Researcher: The target is an avidin family protein from Methylorubrum, possibly a single domain of it: MRKPMFEGSWRNECGAEIHLLQYGEAISGTCTPSRAELVAPCRGRILVGSAEGELIGFVTSSSAPGTVTSWTGRLLQAPDLTKPEIYLVYHVVERVTNDLDISRSKEVGSAVFCKYE

The starting binder is a 75-residue minibinder: QRRADYVQFFADAVDDPEAQEFYRQNGDAYRELLESLYDIFQRHLEASDDPEHLRRVRKVARLTAQIIFDEAAAQ

Predicted starting complex, target first:
């Protein structure tokens, strides 16, 4: 199945959106914050990634605040789903100051994005 | 000499007049980022003549261009 399964606009329950372009296995696009986060900077502006069948992975970055987030997941297919959904696990890494210390990943989580366009 | 194609592409992508002017005045300062994105968007525009696909590429380009401007303005 080589159709562009991920191309489209997808929204999670908080209203955050990902807008994906797909050409073969190549994934591009952008993320936008939810309406409830209008005052927050965009959490990701560049989305580069790859797909393999129903599997997908991509990276988003933001410079305010400085973050890079990895996303991996898959298209959900179950008999009770009426619209395509993507289940994603993400890992946010924030810019560290110059100390050798720390600051590991700040957040690992998951989200489900439902296609709406 | 590099073309100004990427500057005009991003200036044309946004509806926000301040963002349009930002790209015209500062495009060279962001050249590596903008040329990279421009190449990606051009590949997608060339991949299909499907109107829905073209609309989506333009939507993604507009959102990306707006975000870059918003982050630059916050500096």

Where do they meet?

Modeller: The binder's second and third helices lie across target strands bearing H19, L21, Y23, G29, T30 and R45, and reach loop residues E7, S63 and E117. All structures and binding changes here are a computational model's predictions, not measurements.

Researcher: What does the binder swap V60T do?

Modeller: It is computed to be unfavorable. In the third helix, V60 rests against the target's H19, L21 and G29, whereas the threonine variant cannot be placed reliably. A hydroxyl replacing a methyl probably suits this largely nonpolar spot poorly.

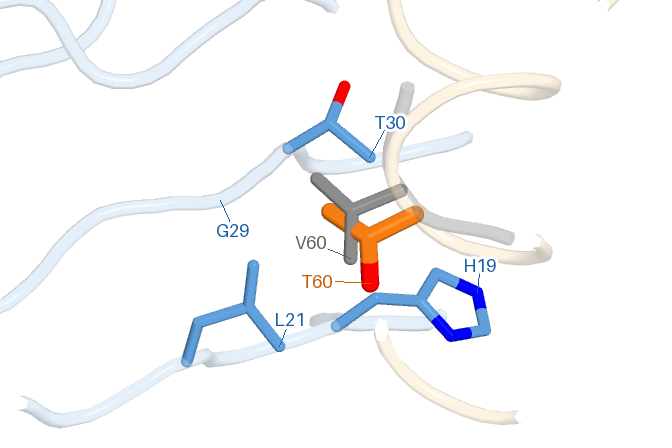
V60T beside target H19, L21, G29 and T30, with the old side chain gray, the new one orange and target residues blue. Dashes in these pictures mark polar contacts in a single prediction; the text counts only contacts that most of the models share.

Researcher: And H53F, earlier in that helix?

Modeller: That is computed to be strongly unfavorable. The binder's H53 hydrogen-bonds to the target's E7, which phenylalanine cannot do. The variant's binding position is uncertain, so blaming that bond is an inference.

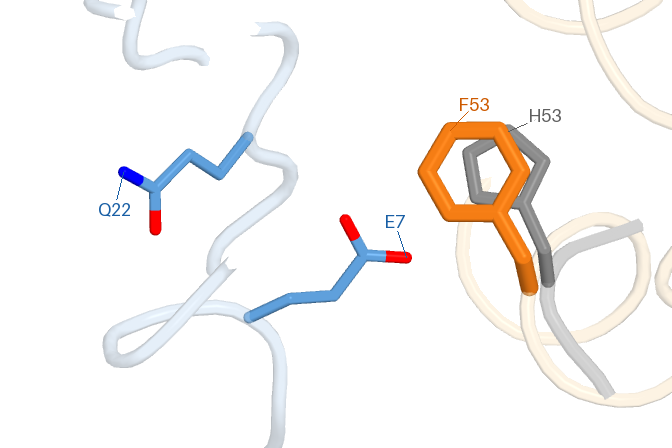
H53F, laid onto the earlier design's pose, near target E7 and Q22.

Researcher: What about R56L?

Modeller: This swap is computed to be strongly favorable, and it enters the parent sequence. Leucine touches the same target residues as arginine: E7, G8 and L21. It plausibly covers L21 and the backbone at G8 without partly burying a charge or immobilizing a long, flexible chain.

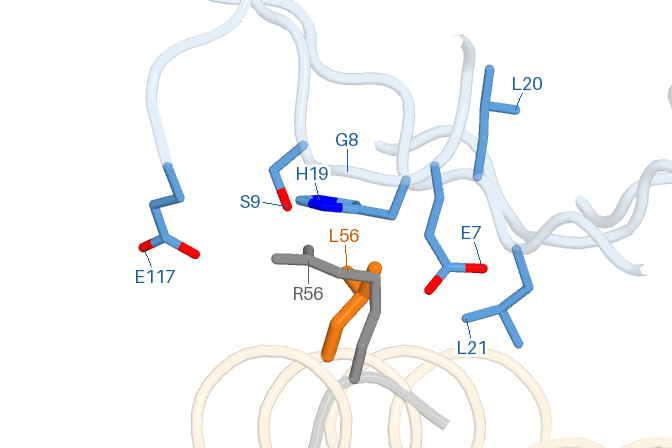
R56L among target E7, G8, S9, H19, L20, L21 and E117.

Researcher: With L56 in place, how does V60S fare?

Modeller: It is computed to be very unfavorable. Of valine's target partners, serine keeps only L21. The binder's L56 also loses E7 and L21, and its E71 fits less closely against S63, although its T64 gains target I46. A small polar residue seems to unsettle the whole helix's fit.

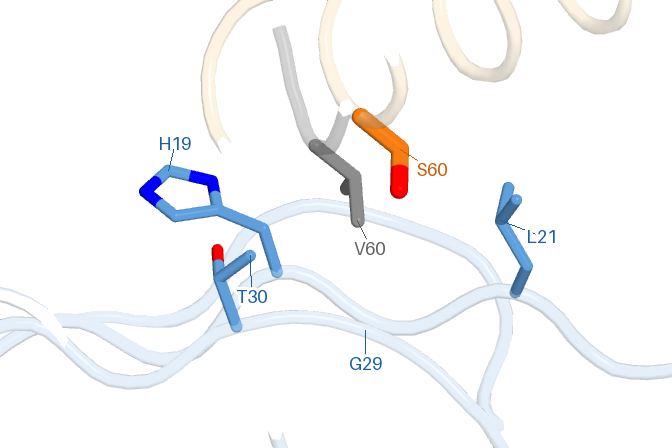
V60S with target H19, L21, G29 and T30.

Researcher: And V60T on this parent sequence?

Modeller: Here it is computed to be unfavorable by a large margin. Threonine holds target L21 and G29 but loses H19, while the binder's E71 gains a hydrogen bond to S62. Since threonine nearly matches valine's shape, polarity is the likely problem.

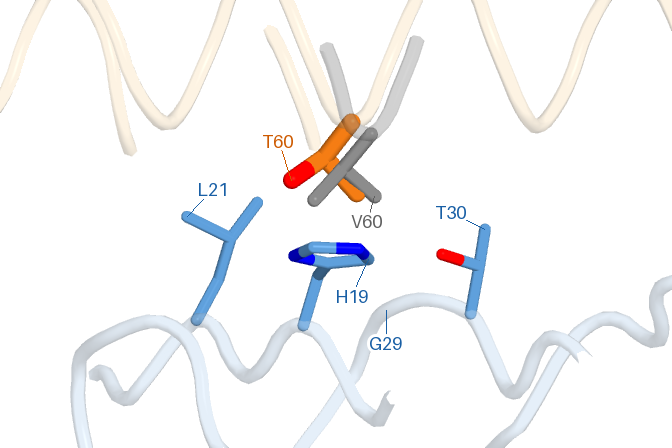
V60T on the L56 background, with target H19, L21, G29 and T30.

Researcher: What happens with E71M, near the end of the third helix?

Modeller: The swap is computed to be highly unfavorable. The binder's E71 sits against target S63 and hydrogen-bonds to its backbone. Methionine has similar reach but no carboxylate, probably removing a polar anchor, and no dependable complex emerges.

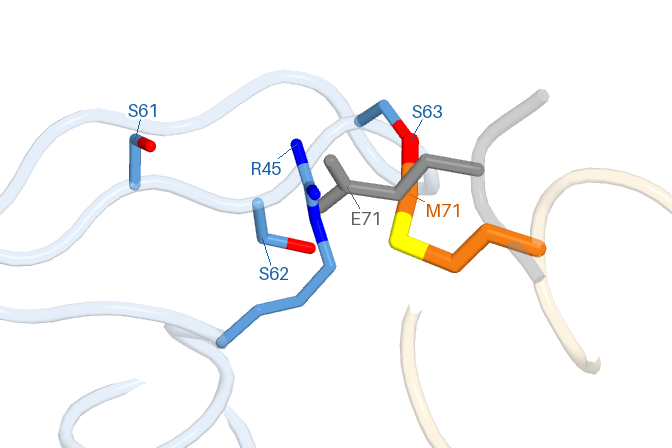
E71M near target R45, S61, S62 and S63.

Researcher: What does L56V give?

Modeller: A change computed to be strongly unfavorable. Leucine spans target E7, G8 and L21, but valine reaches only G8, though the binder's V57 now meets L21. Being nonpolar is apparently not enough without leucine's length.

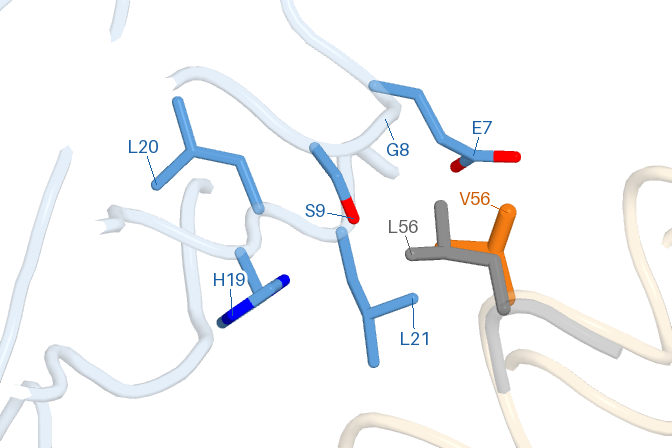
L56V among target E7, G8, S9, H19, L20 and L21.

Researcher: In the second helix, what about R43M?

Modeller: It is computed to be unfavorable. Methionine lies against target Y23 as arginine does, and the binder's I68 gains target R45, so the contacts don't explain the decline. Arginine's positive charge may suit the aromatic ring.

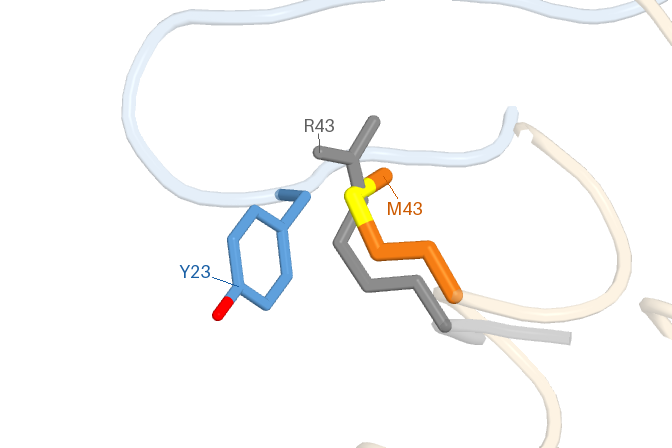
R43M beside target Y23.

Researcher: How about T64Y?

Modeller: This one is computed to be very unfavorable. The binder's T64, in the third helix, only grazes target T30 and R45. Tyrosine contacts G29 and T30 and hydrogen-bonds to the G29 backbone. Those gains don't account for the result; perhaps the ring is too bulky here.

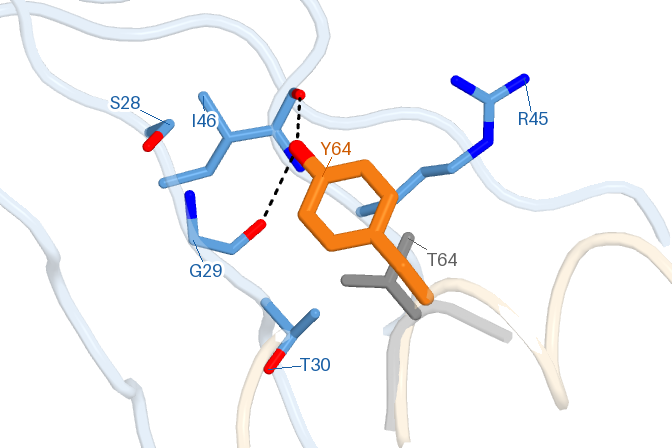
T64Y near target S28, G29, T30, R45 and I46.

Researcher: And the charge reversal R43E?

Modeller: R43E is computed to be unfavorable. Glutamate still touches target Y23. As with methionine, the contact survives and the positive charge goes, which fits a preference for arginine without proving why.

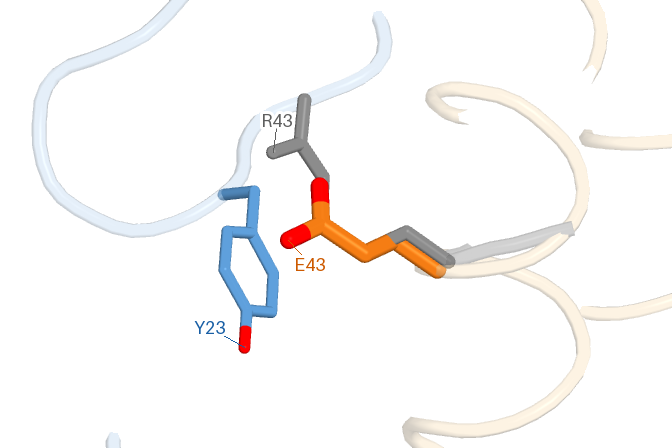
R43E beside target Y23.

Researcher: What comes of I40M?

Modeller: It is computed to be favorable and joins L56 in the parent sequence. In the second helix, I40 only brushes target S28, while methionine settles against it. The longer, unbranched chain probably closes a gap.

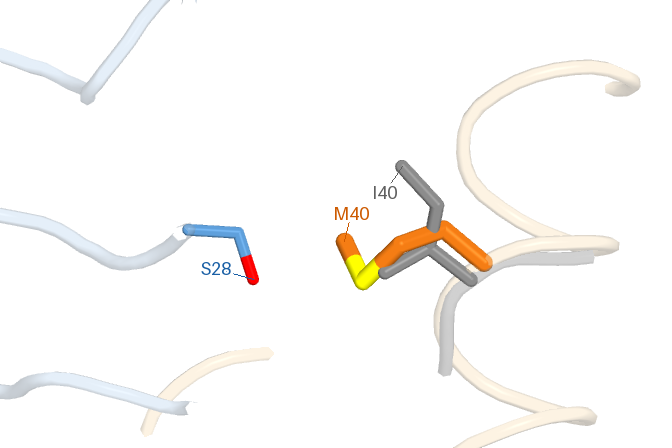
I40M beside target S28.

Researcher: What does E71R do to that parent sequence?

Modeller: The effect is computed to be strongly unfavorable, with no trustworthy placement. The binder's E71 touches and hydrogen-bonds to target S63. Like methionine, arginine lacks the carboxylate, and it might also be repelled by the target's nearby R45.

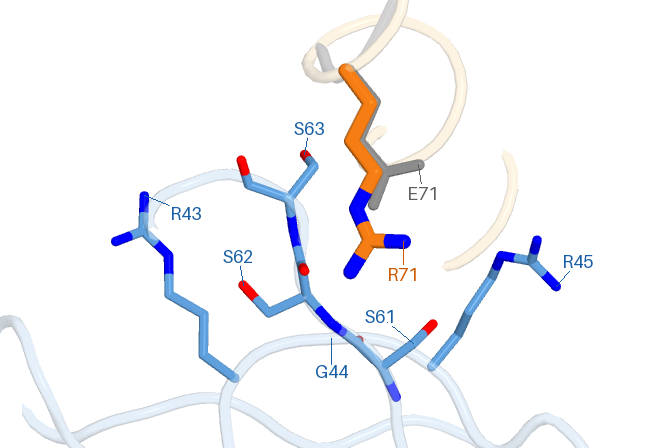
E71R, laid onto the earlier design's pose, near target R43, G44, R45, S61, S62 and S63.

Researcher: And K59F, in the third helix?

Modeller: It too is computed to be highly unfavorable. The binder's K59 lies along target H19, and in the starting design it forms a salt bridge with E117. A rigid, uncharged ring may not suit this polar edge, though the variant's geometry is too uncertain to tell.

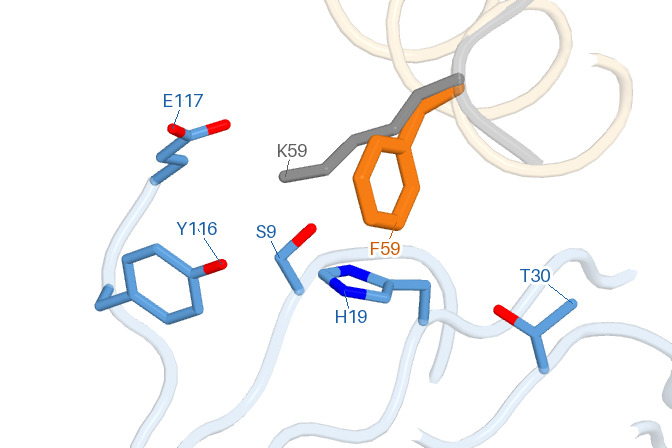
K59F, laid onto the earlier design's pose, near target S9, H19, T30, Y116 and E117.

Researcher: How does V57A turn out?

Modeller: It is computed to be very unfavorable, and the binder has no convincing placement. Its V57 hardly meets target L21, so direct contact explains little. Valine might instead support the binder's own helix packing.

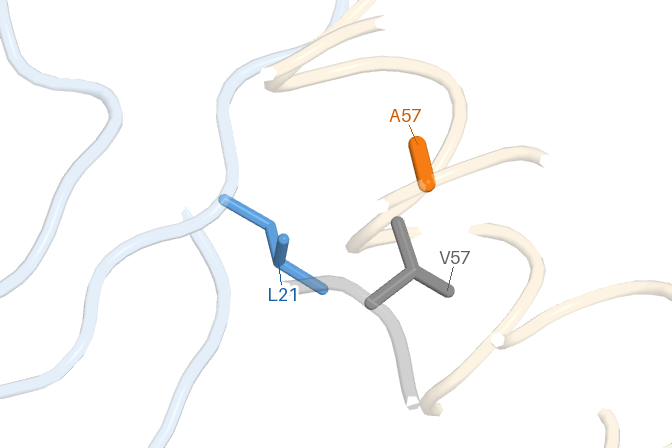
V57A, laid onto the earlier design's pose, near target L21.

Researcher: What about F41Y, in the second helix?

Modeller: Adding that hydroxyl is computed to be unfavorable. Either ring touches target L21, but with tyrosine the binder's I67 loses target T30. Accommodating a polar group may shift the helices.

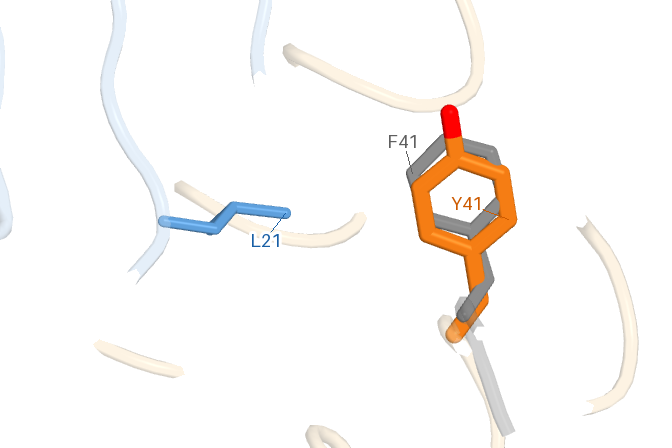
F41Y beside target L21.

Researcher: And V60L?

Modeller: That trial is computed to be strongly unfavorable. Leucine keeps target L21 and G29 but trades H19 for T30. The binder's V57 gains L21, while its R43 loses Y23 and its L63 loses T30. Taken with serine and threonine, this suggests the spot needs both valine's size and its nonpolar character.

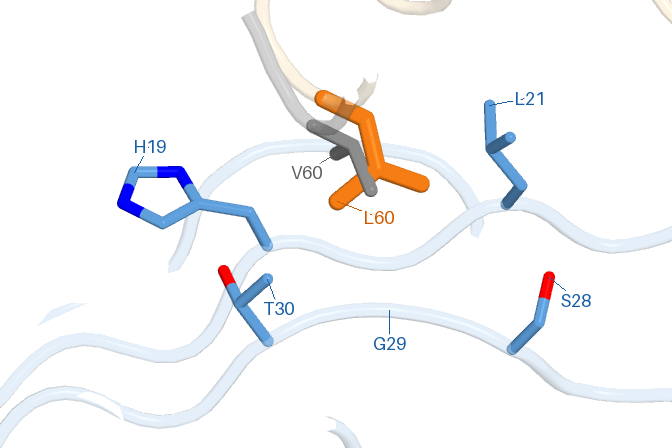
V60L among target H19, L21, S28, G29 and T30.

Researcher: What is the effect of A47L?

Modeller: It is computed to be unfavorable. This second-helix position touches target Y23 either way, and the binder's K59 gains a hydrogen bond to target S9. The contacts leave the result unexplained, though room beside Y23 may be limited.

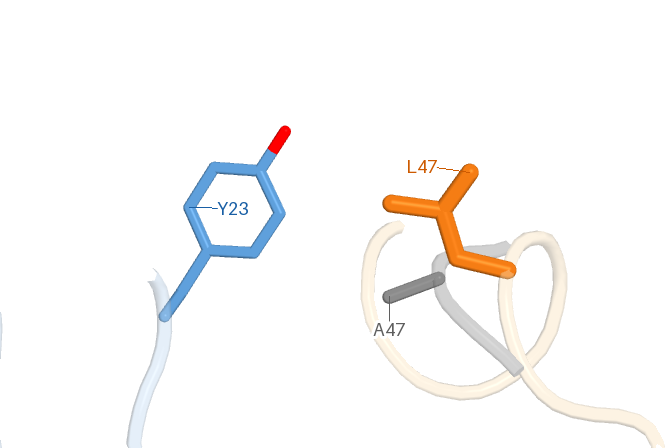
A47L beside target Y23.

Researcher: And R43L?

Modeller: Leucine there is computed to be very unfavorable, although it still meets target Y23. Methionine, glutamate and leucine all keep that contact and all fall short, so arginine's length and charged tip may be what matters.

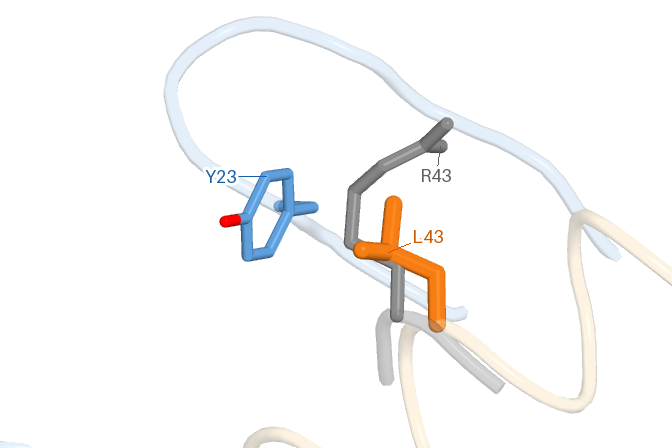
R43L beside target Y23.

Researcher: Which design comes out best overall?

Modeller: The one carrying I40M+R56L, which is computed to be far more favorable than the start and has a confidently predicted interface: QRRADYVQFFADAVDDPEAQEFYRQNGDAYRELLESLYDMFQRHLEASDDPEHLRLVRKVARLTAQIIFDEAAAQ

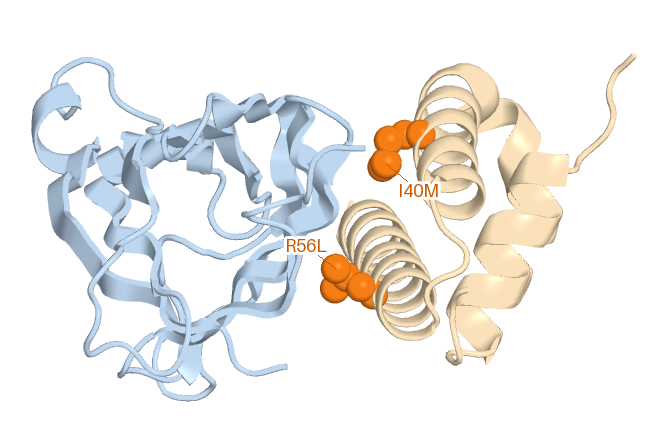
The final complex, with the target pale blue, the binder pale orange and the side chains at I40M and R56L as orange spheres.

Researcher: So what does this target want from a binder?

Modeller: The predictions favor a closely fitted nonpolar center around the target's L21, formed by the binder's F41, L56 and V60. Position 56 does best with leucine's reach, and position 60 with compact valine. The binder's M40 extends the interface to target S28, while its L63 and I67 cover the area around T30, although neither of those two is swapped.

Around that center, the predictions favor binder H53 hydrogen-bonding to target E7, binder E71 hydrogen-bonding to S63, and binder K59 along H19. Target Y23 is best met by R43 and a small A47, alongside the untested H44.

They disfavor hydroxyls at binder positions 41 and 60, extra bulk at 47, 60 and 64, smaller side chains at 56 and 57, and nonpolar or oppositely charged replacements for the polar rim. A new contact alone is no guarantee of better predicted binding.